# A helical minibinder for an AbiEi antitoxin domain

The target is an AbiEi antitoxin C-terminal domain-containing protein from Eubacteriales, and the sequence used here may be just one domain of it. The site is a mostly helical surface near the end of that sequence, where methionines and other nonpolar residues lie among charged and polar ones.

Target sequence: MPELEIIMKKYPNAILTLNSAFYYYGLTDTIPDHYYVATPKSNRKIEDVRVKQIYENSNAFEMGKTTIEYDGVDITIYNEERLLIELIRNKRKFSFDLYKEIISNYRKLIHKMDMTQIMEYAYELPKTNMVMETIRLEIL

Starting minibinder, 63 residues: MTEEQRRRLLKAYFDYFAAQLYIFRNKDKLAKGDKGAIKRIEKLEKEEVKAKRQLEKEIRKVQ

Modelled complex:
């Protein structure tokens, strides 16, 4: 059983985000050092060395939740539209090279994405003005 | 459609829809007692009209 499948089964209410999610969508070639998972702020700490837990406000936790298949494993993950917001609002958590790589890949993808959904997510999540301006100037 | 035409069209759409979202946000703030929102809504409505005209202009260029 692949480790990814074990993680998904052990933490069925967690949503893959950030570094690992970008990798599974092919938005970066950098192999993540952990499984980055979002949980509500009300959740207890996940005590697992393989996992990096990201606490999300309960009102935003489910926003963009979806399931994709990666190497035969169904994974619970944020969609690419939600992840664009997460990239920008968490810019400081990425090395410069990693951030620029992912931005560059989003620039190639943006014409196929749901722009309305991206803007609605940006509206509902923190740092709306900065996120919208970054999308306009660096992605569009 | 050229890549540059596509980019201008997407930016025009973005600007129009962003204005609509900010108007909605400020109408909600006004309903909650933020009277400063009145002036912001007036400015945003002018921006929305401008953005809509630009979007229509870009659409015509590619059709």
């Amino acid at each position: 059983m692949p480790e990814l499948e074990i993680i998904m089964k052990k933490y069925p209410n967690a949503i893959l985000t950030l570094n690992s999610a970008f990798y599974y969508y092919g938005l970066t070639d950098t192999i993540p050092d952990h499984y980055y998972v979002a949980t509500p702020k009300s959740n207890r700490k996940i005590e697992d060395v393989r996992v990096k837990q990201i606490y999300e406000n309960s009102n935003a936790f489910e926003m963009g939740k979806t399931t994709i298949e990666y190497d035969g494993v169904d994974i619970t993950i944020y969609n690419e539209e939600r992840l664009l917001i997460e990239l920008i609002r968490n810019k400081r958590k990425f090395s410069f090279d990693l951030y620029k790589e992912i931005i560059s890949n989003y620039r190639k993808l943006i014409h196929k994405m749901d722009m309305t959904q991206i803007m609605e997510y940006a509206y509902e999540l923190p740092k709306t003005n900065m996120v919208m301006e970054t999308i306009r100037l660096e992605i569009l | 459609m050229t890549e540059e035409q596509r980019r201008r069209l997407l930016k025009a759409y973005f600007d129009y829809f962003a204005a609509q979202l900010y108007i909605f946000r400020n109408k909600d703030k006004l309903a909650k007692g933020d009277k400063g929102a009145i002036k912001r809504i007036e400015k945003l409505e002018k921006e929305e009209v401008k953005a809509k005209r630009q979007l229509e202009k870009e659409i015509r260029k590619v059709q």

The binder meets the site with its first helix. Each design makes one mutation in the template, meaning the best design so far, and is compared with it. All structures are models, and computation rather than experiment decides whether a mutation strengthens binding, weakens it or leaves it alone.

## The rim at Tyr123 and the patch around Leu140

We begin with Phe24Arg. The binder's Phe24 makes no consistent contact with the target. Predicted affinity is higher, and this design becomes the template. Arg24 only grazes the target's Tyr123, so direct contacts explain little. Its positive charge may suit the nearby target Glu120.

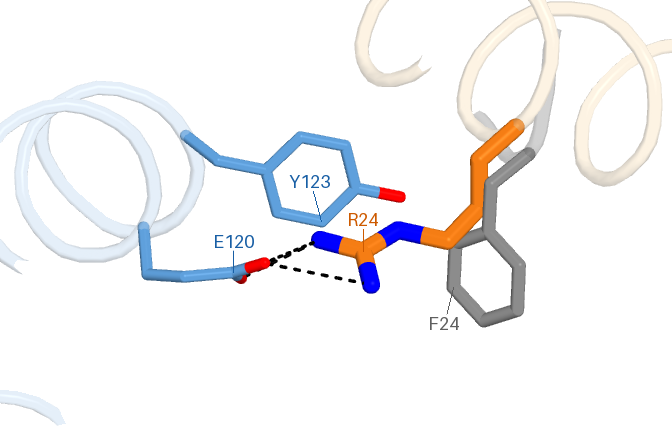
Phe24Arg beside target Glu120 and Tyr123, with the old side chain in gray, the new one in orange and target residues in blue. Only one of the repeated predictions is pictured each time, with dashes for its possible hydrogen bonds; the text counts only contacts that most of the models share.

Lys11Ile replaces a lysine that lies against the target's Leu140 and Arg136, close to the positive charge of the latter. The modelled interface improves, and Ile11 joins Arg24 in the template. Isoleucine keeps the Leu140 contact, while binder Phe17 now reaches target Glu120. The likely benefit is that repulsion between like charges is removed without giving up nonpolar packing.

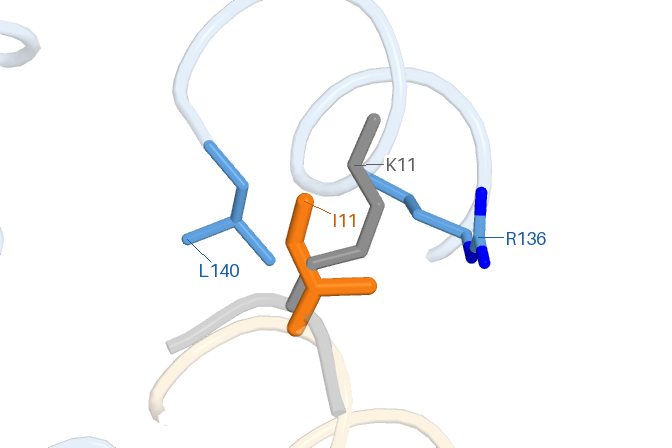
Lys11Ile with target Arg136 and Leu140.

Phe14Val changes a ring surrounded by the target's Met115, Met119, Met132, Ile135, Arg136 and Leu140. Predicted affinity is much lower, and the binder can no longer be placed reliably on the target. Valine is presumably too short to fill this largely hydrophobic pocket, and its branching near the backbone also suits a helix less well.

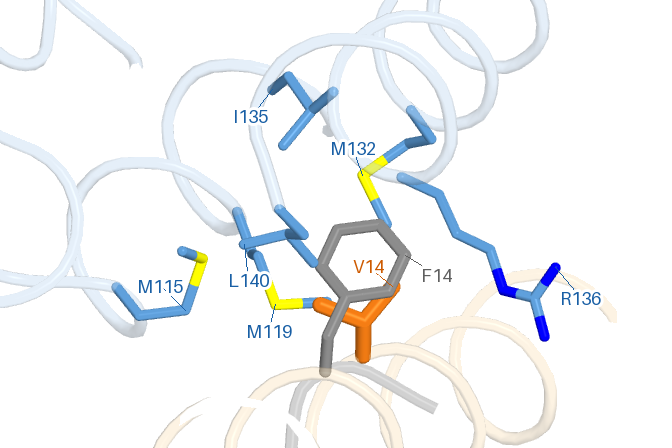
Phe14Val among target Met115, Met119, Met132, Ile135, Arg136 and Leu140.

Further along the helix, Asp28Ile alters a residue that just brushes target Tyr123. The modelled interface is about as good as before, so the template keeps Asp28. Isoleucine makes the same marginal contact, which suggests that it sits too far out to bury much nonpolar surface.

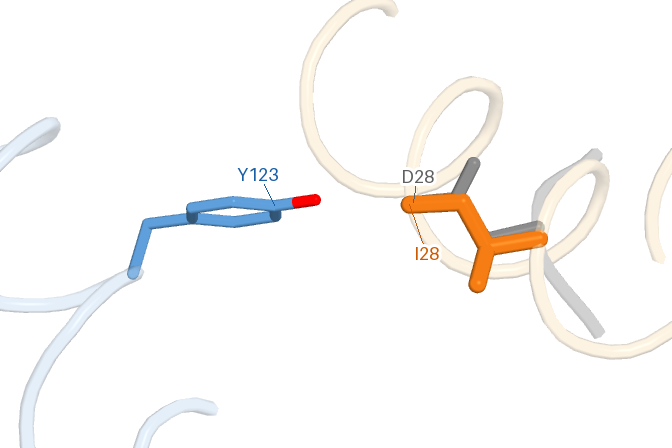
Asp28Ile next to target Tyr123.

## The polar contacts at His111 and Asn129

In Arg6Tyr, the outgoing arginine rests against the target's His111. Predicted affinity is essentially unchanged, and the mutation is not kept. Tyrosine holds that contact and adds a hydrogen bond to the His111 backbone, while binder Arg7 loses touch with target Leu140. The gain and loss may cancel, or both may matter little.

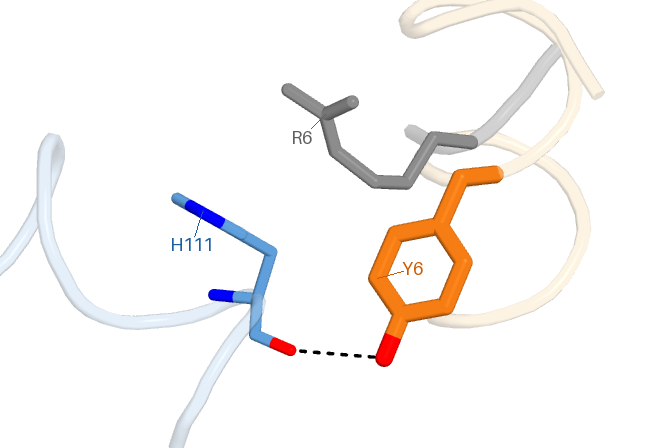
Arg6Tyr with target His111.

Tyr22Thr exchanges a tyrosine that touches target Asn129 and hydrogen-bonds to it. The modelled interface deteriorates sharply. Thr22 bonds to target Tyr123 instead, and a salt bridge that the template makes between binder Arg24 and target Glu120 disappears. Both side chains offer a hydroxyl, so the reach and bulk of the ring are probably what threonine lacks.

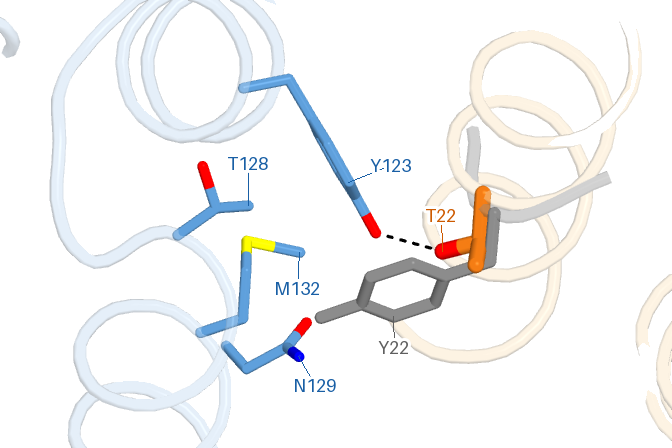
Tyr22Thr near target Tyr123, Thr128, Asn129 and Met132.

## The methionine-rich centre

Phe14Tyr adds a hydroxyl to the ring held among the target's methionines, Ile135, Arg136 and Leu140. The result is lower predicted affinity. Tyrosine keeps those neighbours and hydrogen-bonds to the backbone of target Met132, a residue that binder Tyr22 now also touches. However, binder Leu10 loses target Met115, and binder Phe17 loses target Thr116 and Glu120. Accommodating a polar group here seems to cost packing elsewhere.

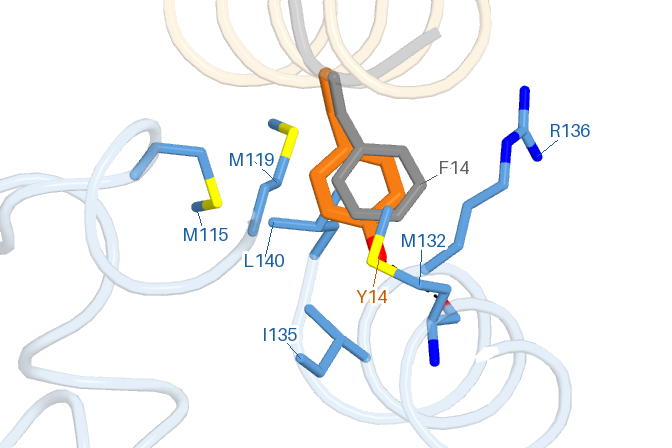
Phe14Tyr among target Met115, Met119, Met132, Ile135, Arg136 and Leu140.

Next comes Leu21Phe, at a leucine that sits against target Met119 and Tyr123. Predicted affinity is far lower. The ring keeps both partners and adds Glu120, and binder Arg7, Ala18 and Tyr22 gain contacts too. But binder Arg6 parts from target His111, binder Leu10 from target Met115, and binder Tyr13 loses its hydrogen bond to target Thr116. The larger side chain may lever the helix out of its preferred position.

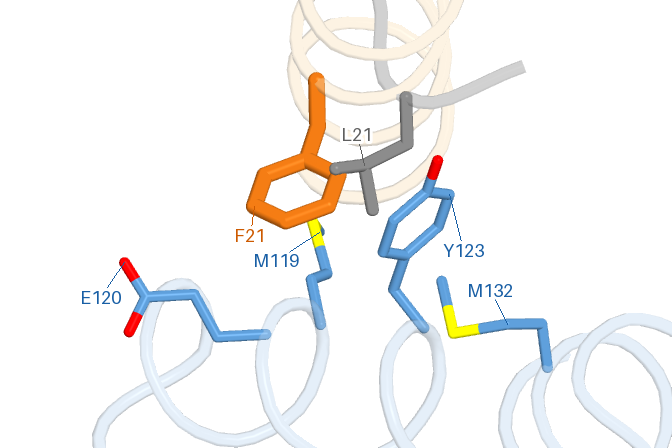
Leu21Phe with target Met119, Glu120, Tyr123 and Met132.

Ala18Ile enlarges a residue that only skims target Met119 and Met132. Here the modelled interface deteriorates greatly. Isoleucine does settle against Met132, but binder Arg6 loses target His111, and binder Leu10 loses target Ile110 and Met115. A lightly touching alanine need not mark spare room: its small size probably lets the helix lie close.

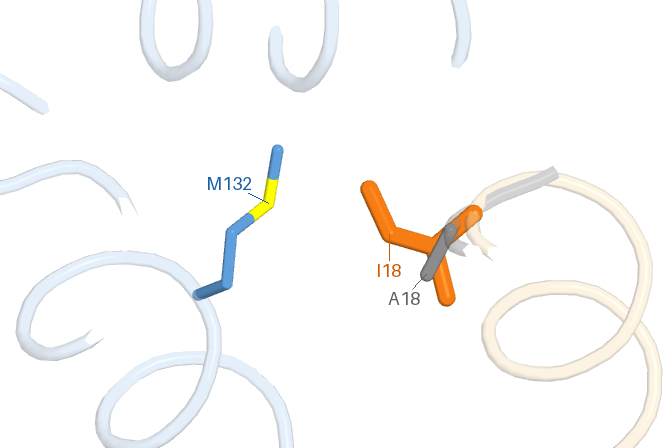
Ala18Ile beside target Met132.

## Around His111, Arg136 and Leu140

Arg6Ile puts a branched hydrocarbon in place of the arginine lying on target His111. Predicted affinity stays about level, and the template is unchanged. Isoleucine hardly reaches the histidine, suggesting that this contact contributes little.

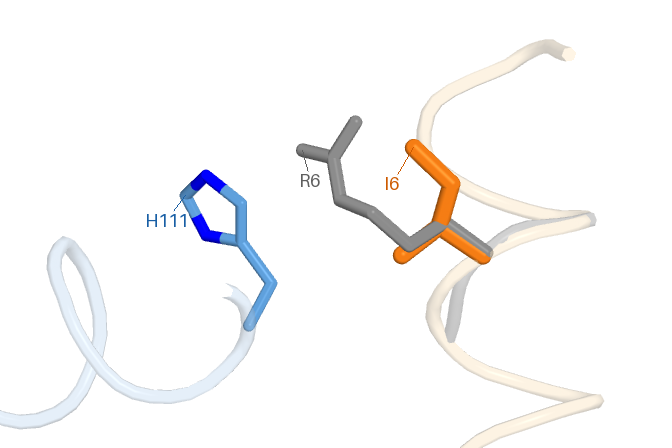
Arg6Ile with target His111.

Asp15Tyr replaces the binder's salt-bridge partner for target Arg136. Predicted affinity is much lower, and the model gives no dependable arrangement of the complex. A bulky neutral ring cannot supply the charge pairing, which probably helps to locate the helix beside the hydrophobic pocket.

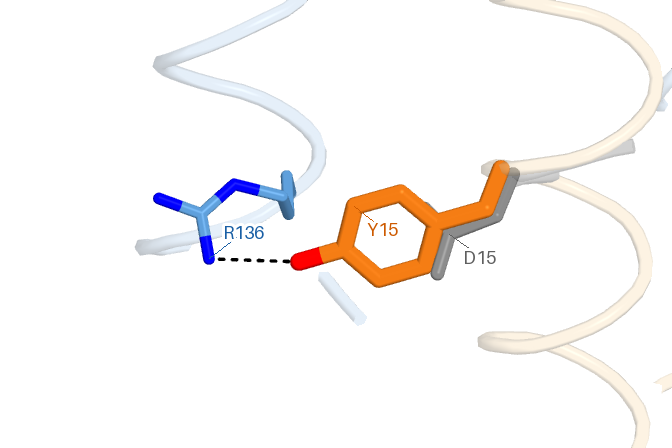
Asp15Tyr beside target Arg136.

With Arg6Asn, a short polar side chain takes over from the arginine against target His111. The modelled interface neither improves nor deteriorates appreciably, so Arg6 stays. Asparagine makes only a glancing contact with His111. Since aromatic, aliphatic and polar replacements all fare alike, position 6 appears permissive.

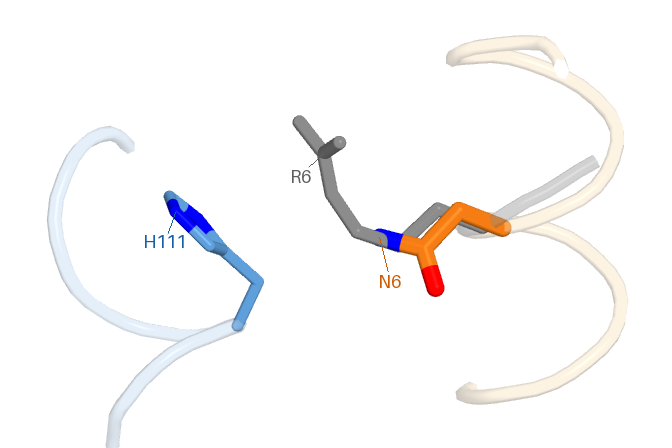
Arg6Asn with target His111.

Arg7Met changes the neighbouring arginine, which leans on target Leu140. There is no clear change in predicted affinity, and Arg7 is retained. Methionine touches target Ile110 as well as Leu140, but added nonpolar contact at this edge apparently brings no net benefit.

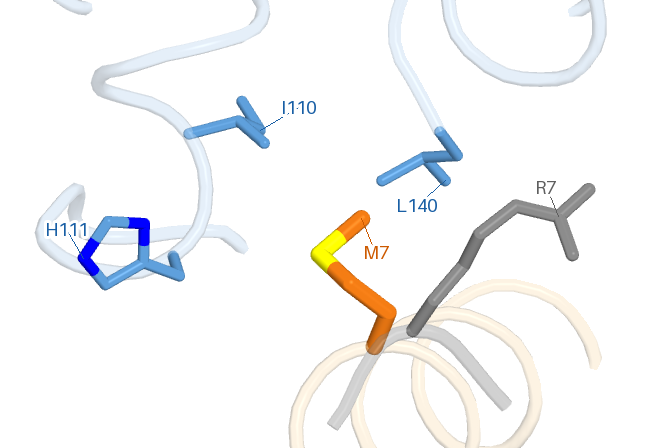
Arg7Met near target Ile110, His111 and Leu140.

## The helix from Met115 to Glu124

Tyr13Arg replaces a ring that covers target Met115 and Met119 and hydrogen-bonds to Thr116. The modelled interface deteriorates severely. Arginine finds no stable partner, binder Leu10 loses target Met115, and binder Phe17 loses target Glu120. A flexible charged chain is likely a poor substitute for an aromatic surface over methionines.

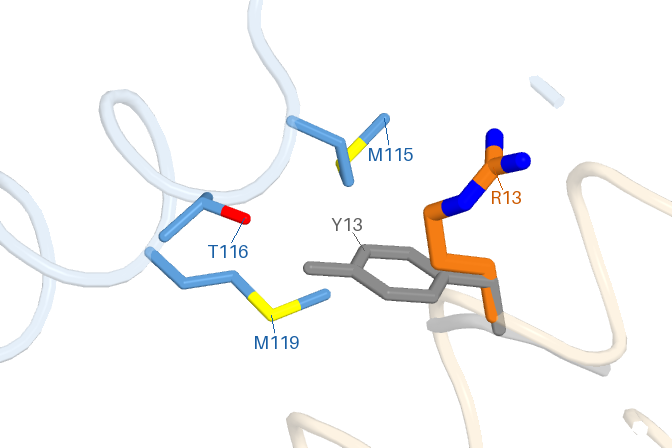
Tyr13Arg with target Met115, Thr116 and Met119.

Arg24Tyr acts on an arginine that, in the template, forms a salt bridge with target Glu120 and lies along Tyr123. Predicted affinity is lower. Tyr24 has no lasting contact with the target, much like the original phenylalanine. Binder Arg7, Ile11 and Asp15 gain contacts around target Leu140 and Arg136, while binder Leu10 and Tyr13 lose packing. With both aromatic residues ranking below arginine, positive charge is the probable advantage here.

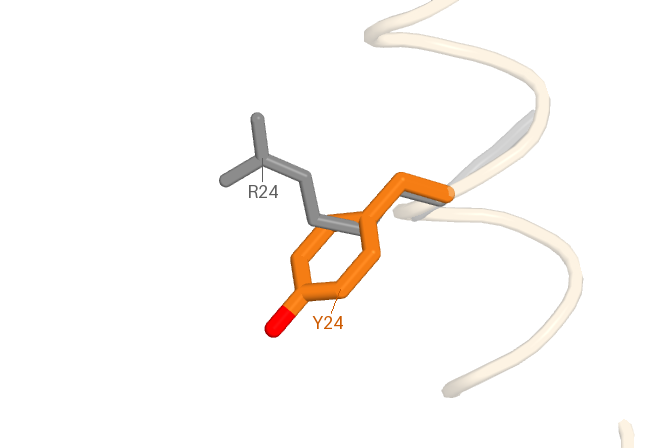
Arg24Tyr, with the template binder superimposed on the new pose.

Phe17Leu substitutes a smaller hydrophobic residue for a ring touching target Thr116, Met119 and Glu120. The modelled interface improves, and Leu17 enters the template. Leucine contacts target Met115, Thr116 and Met119. Elsewhere, binder Leu21 reaches target Met132, binder Arg24 adds a salt bridge to target Glu124, and binder Asp28 hydrogen-bonds to target Tyr123. Hydrogen bonds from binder Tyr13 to target Thr116 and from binder Arg25 to the Tyr123 backbone are lost. Leucine may allow the helix as a whole to seat better.

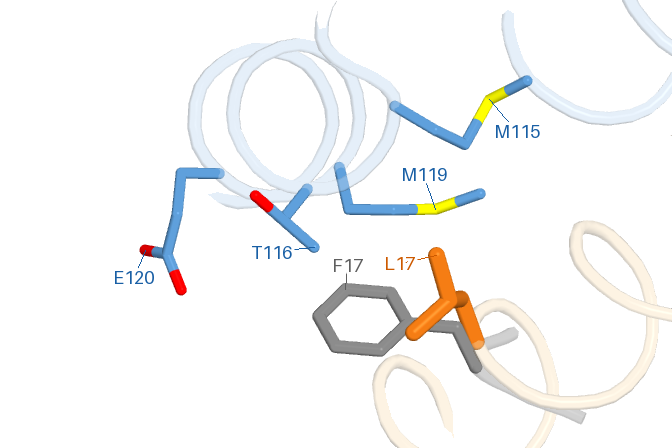
Phe17Leu with target Met115, Thr116, Met119 and Glu120.

## The whole interface

The best design of the series carries Lys11Ile, Phe17Leu and Phe24Arg. Its interface is modelled with confidence, and its predicted affinity is far higher than that of the starting design.

Final sequence: MTEEQRRRLLIAYFDYLAAQLYIRRNKDKLAKGDKGAIKRIEKLEKEEVKAKRQLEKEIRKVQ

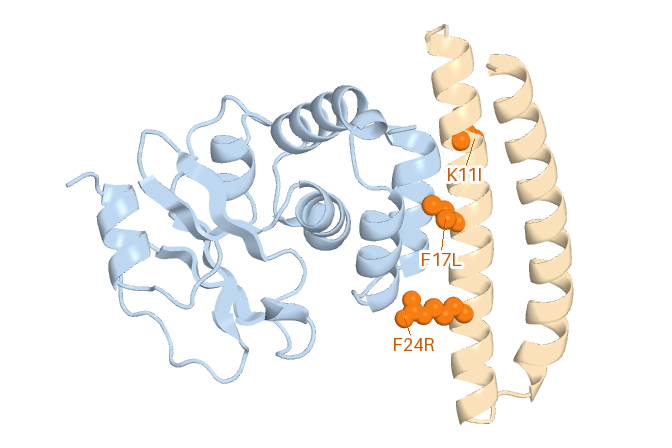
The final complex, with the target in pale blue, the binder in pale orange and the side chains that differ from the start as orange spheres.

The predictions favor a helix whose hydrophobic face closely fits the target's Met115, Met119, Met132 and Leu140. On the binder, that means phenylalanine in the pocket at 14, tyrosine at 13, leucines at 17 and 21, and a small alanine at 18. Leu10 also lies in this face, though no mutation tests it.

Around that core, they favor complementary polar chemistry: binder Asp15 against target Arg136, an uncharged Ile11 near the same arginine, binder Arg24 against target Glu120 and Glu124, and binder Tyr22 reaching target Asn129. Binder positions 6, 7 and 28 tolerate the replacements tried.

The predictions argue against a small or hydroxyl-bearing residue at 14, extra bulk at 18 or 21, giving up the rings at 13 and 22, and removing the charges at 15 and 24. A new contact at the mutated position is a poor guide by itself, because the modelled fit depends on the whole helix.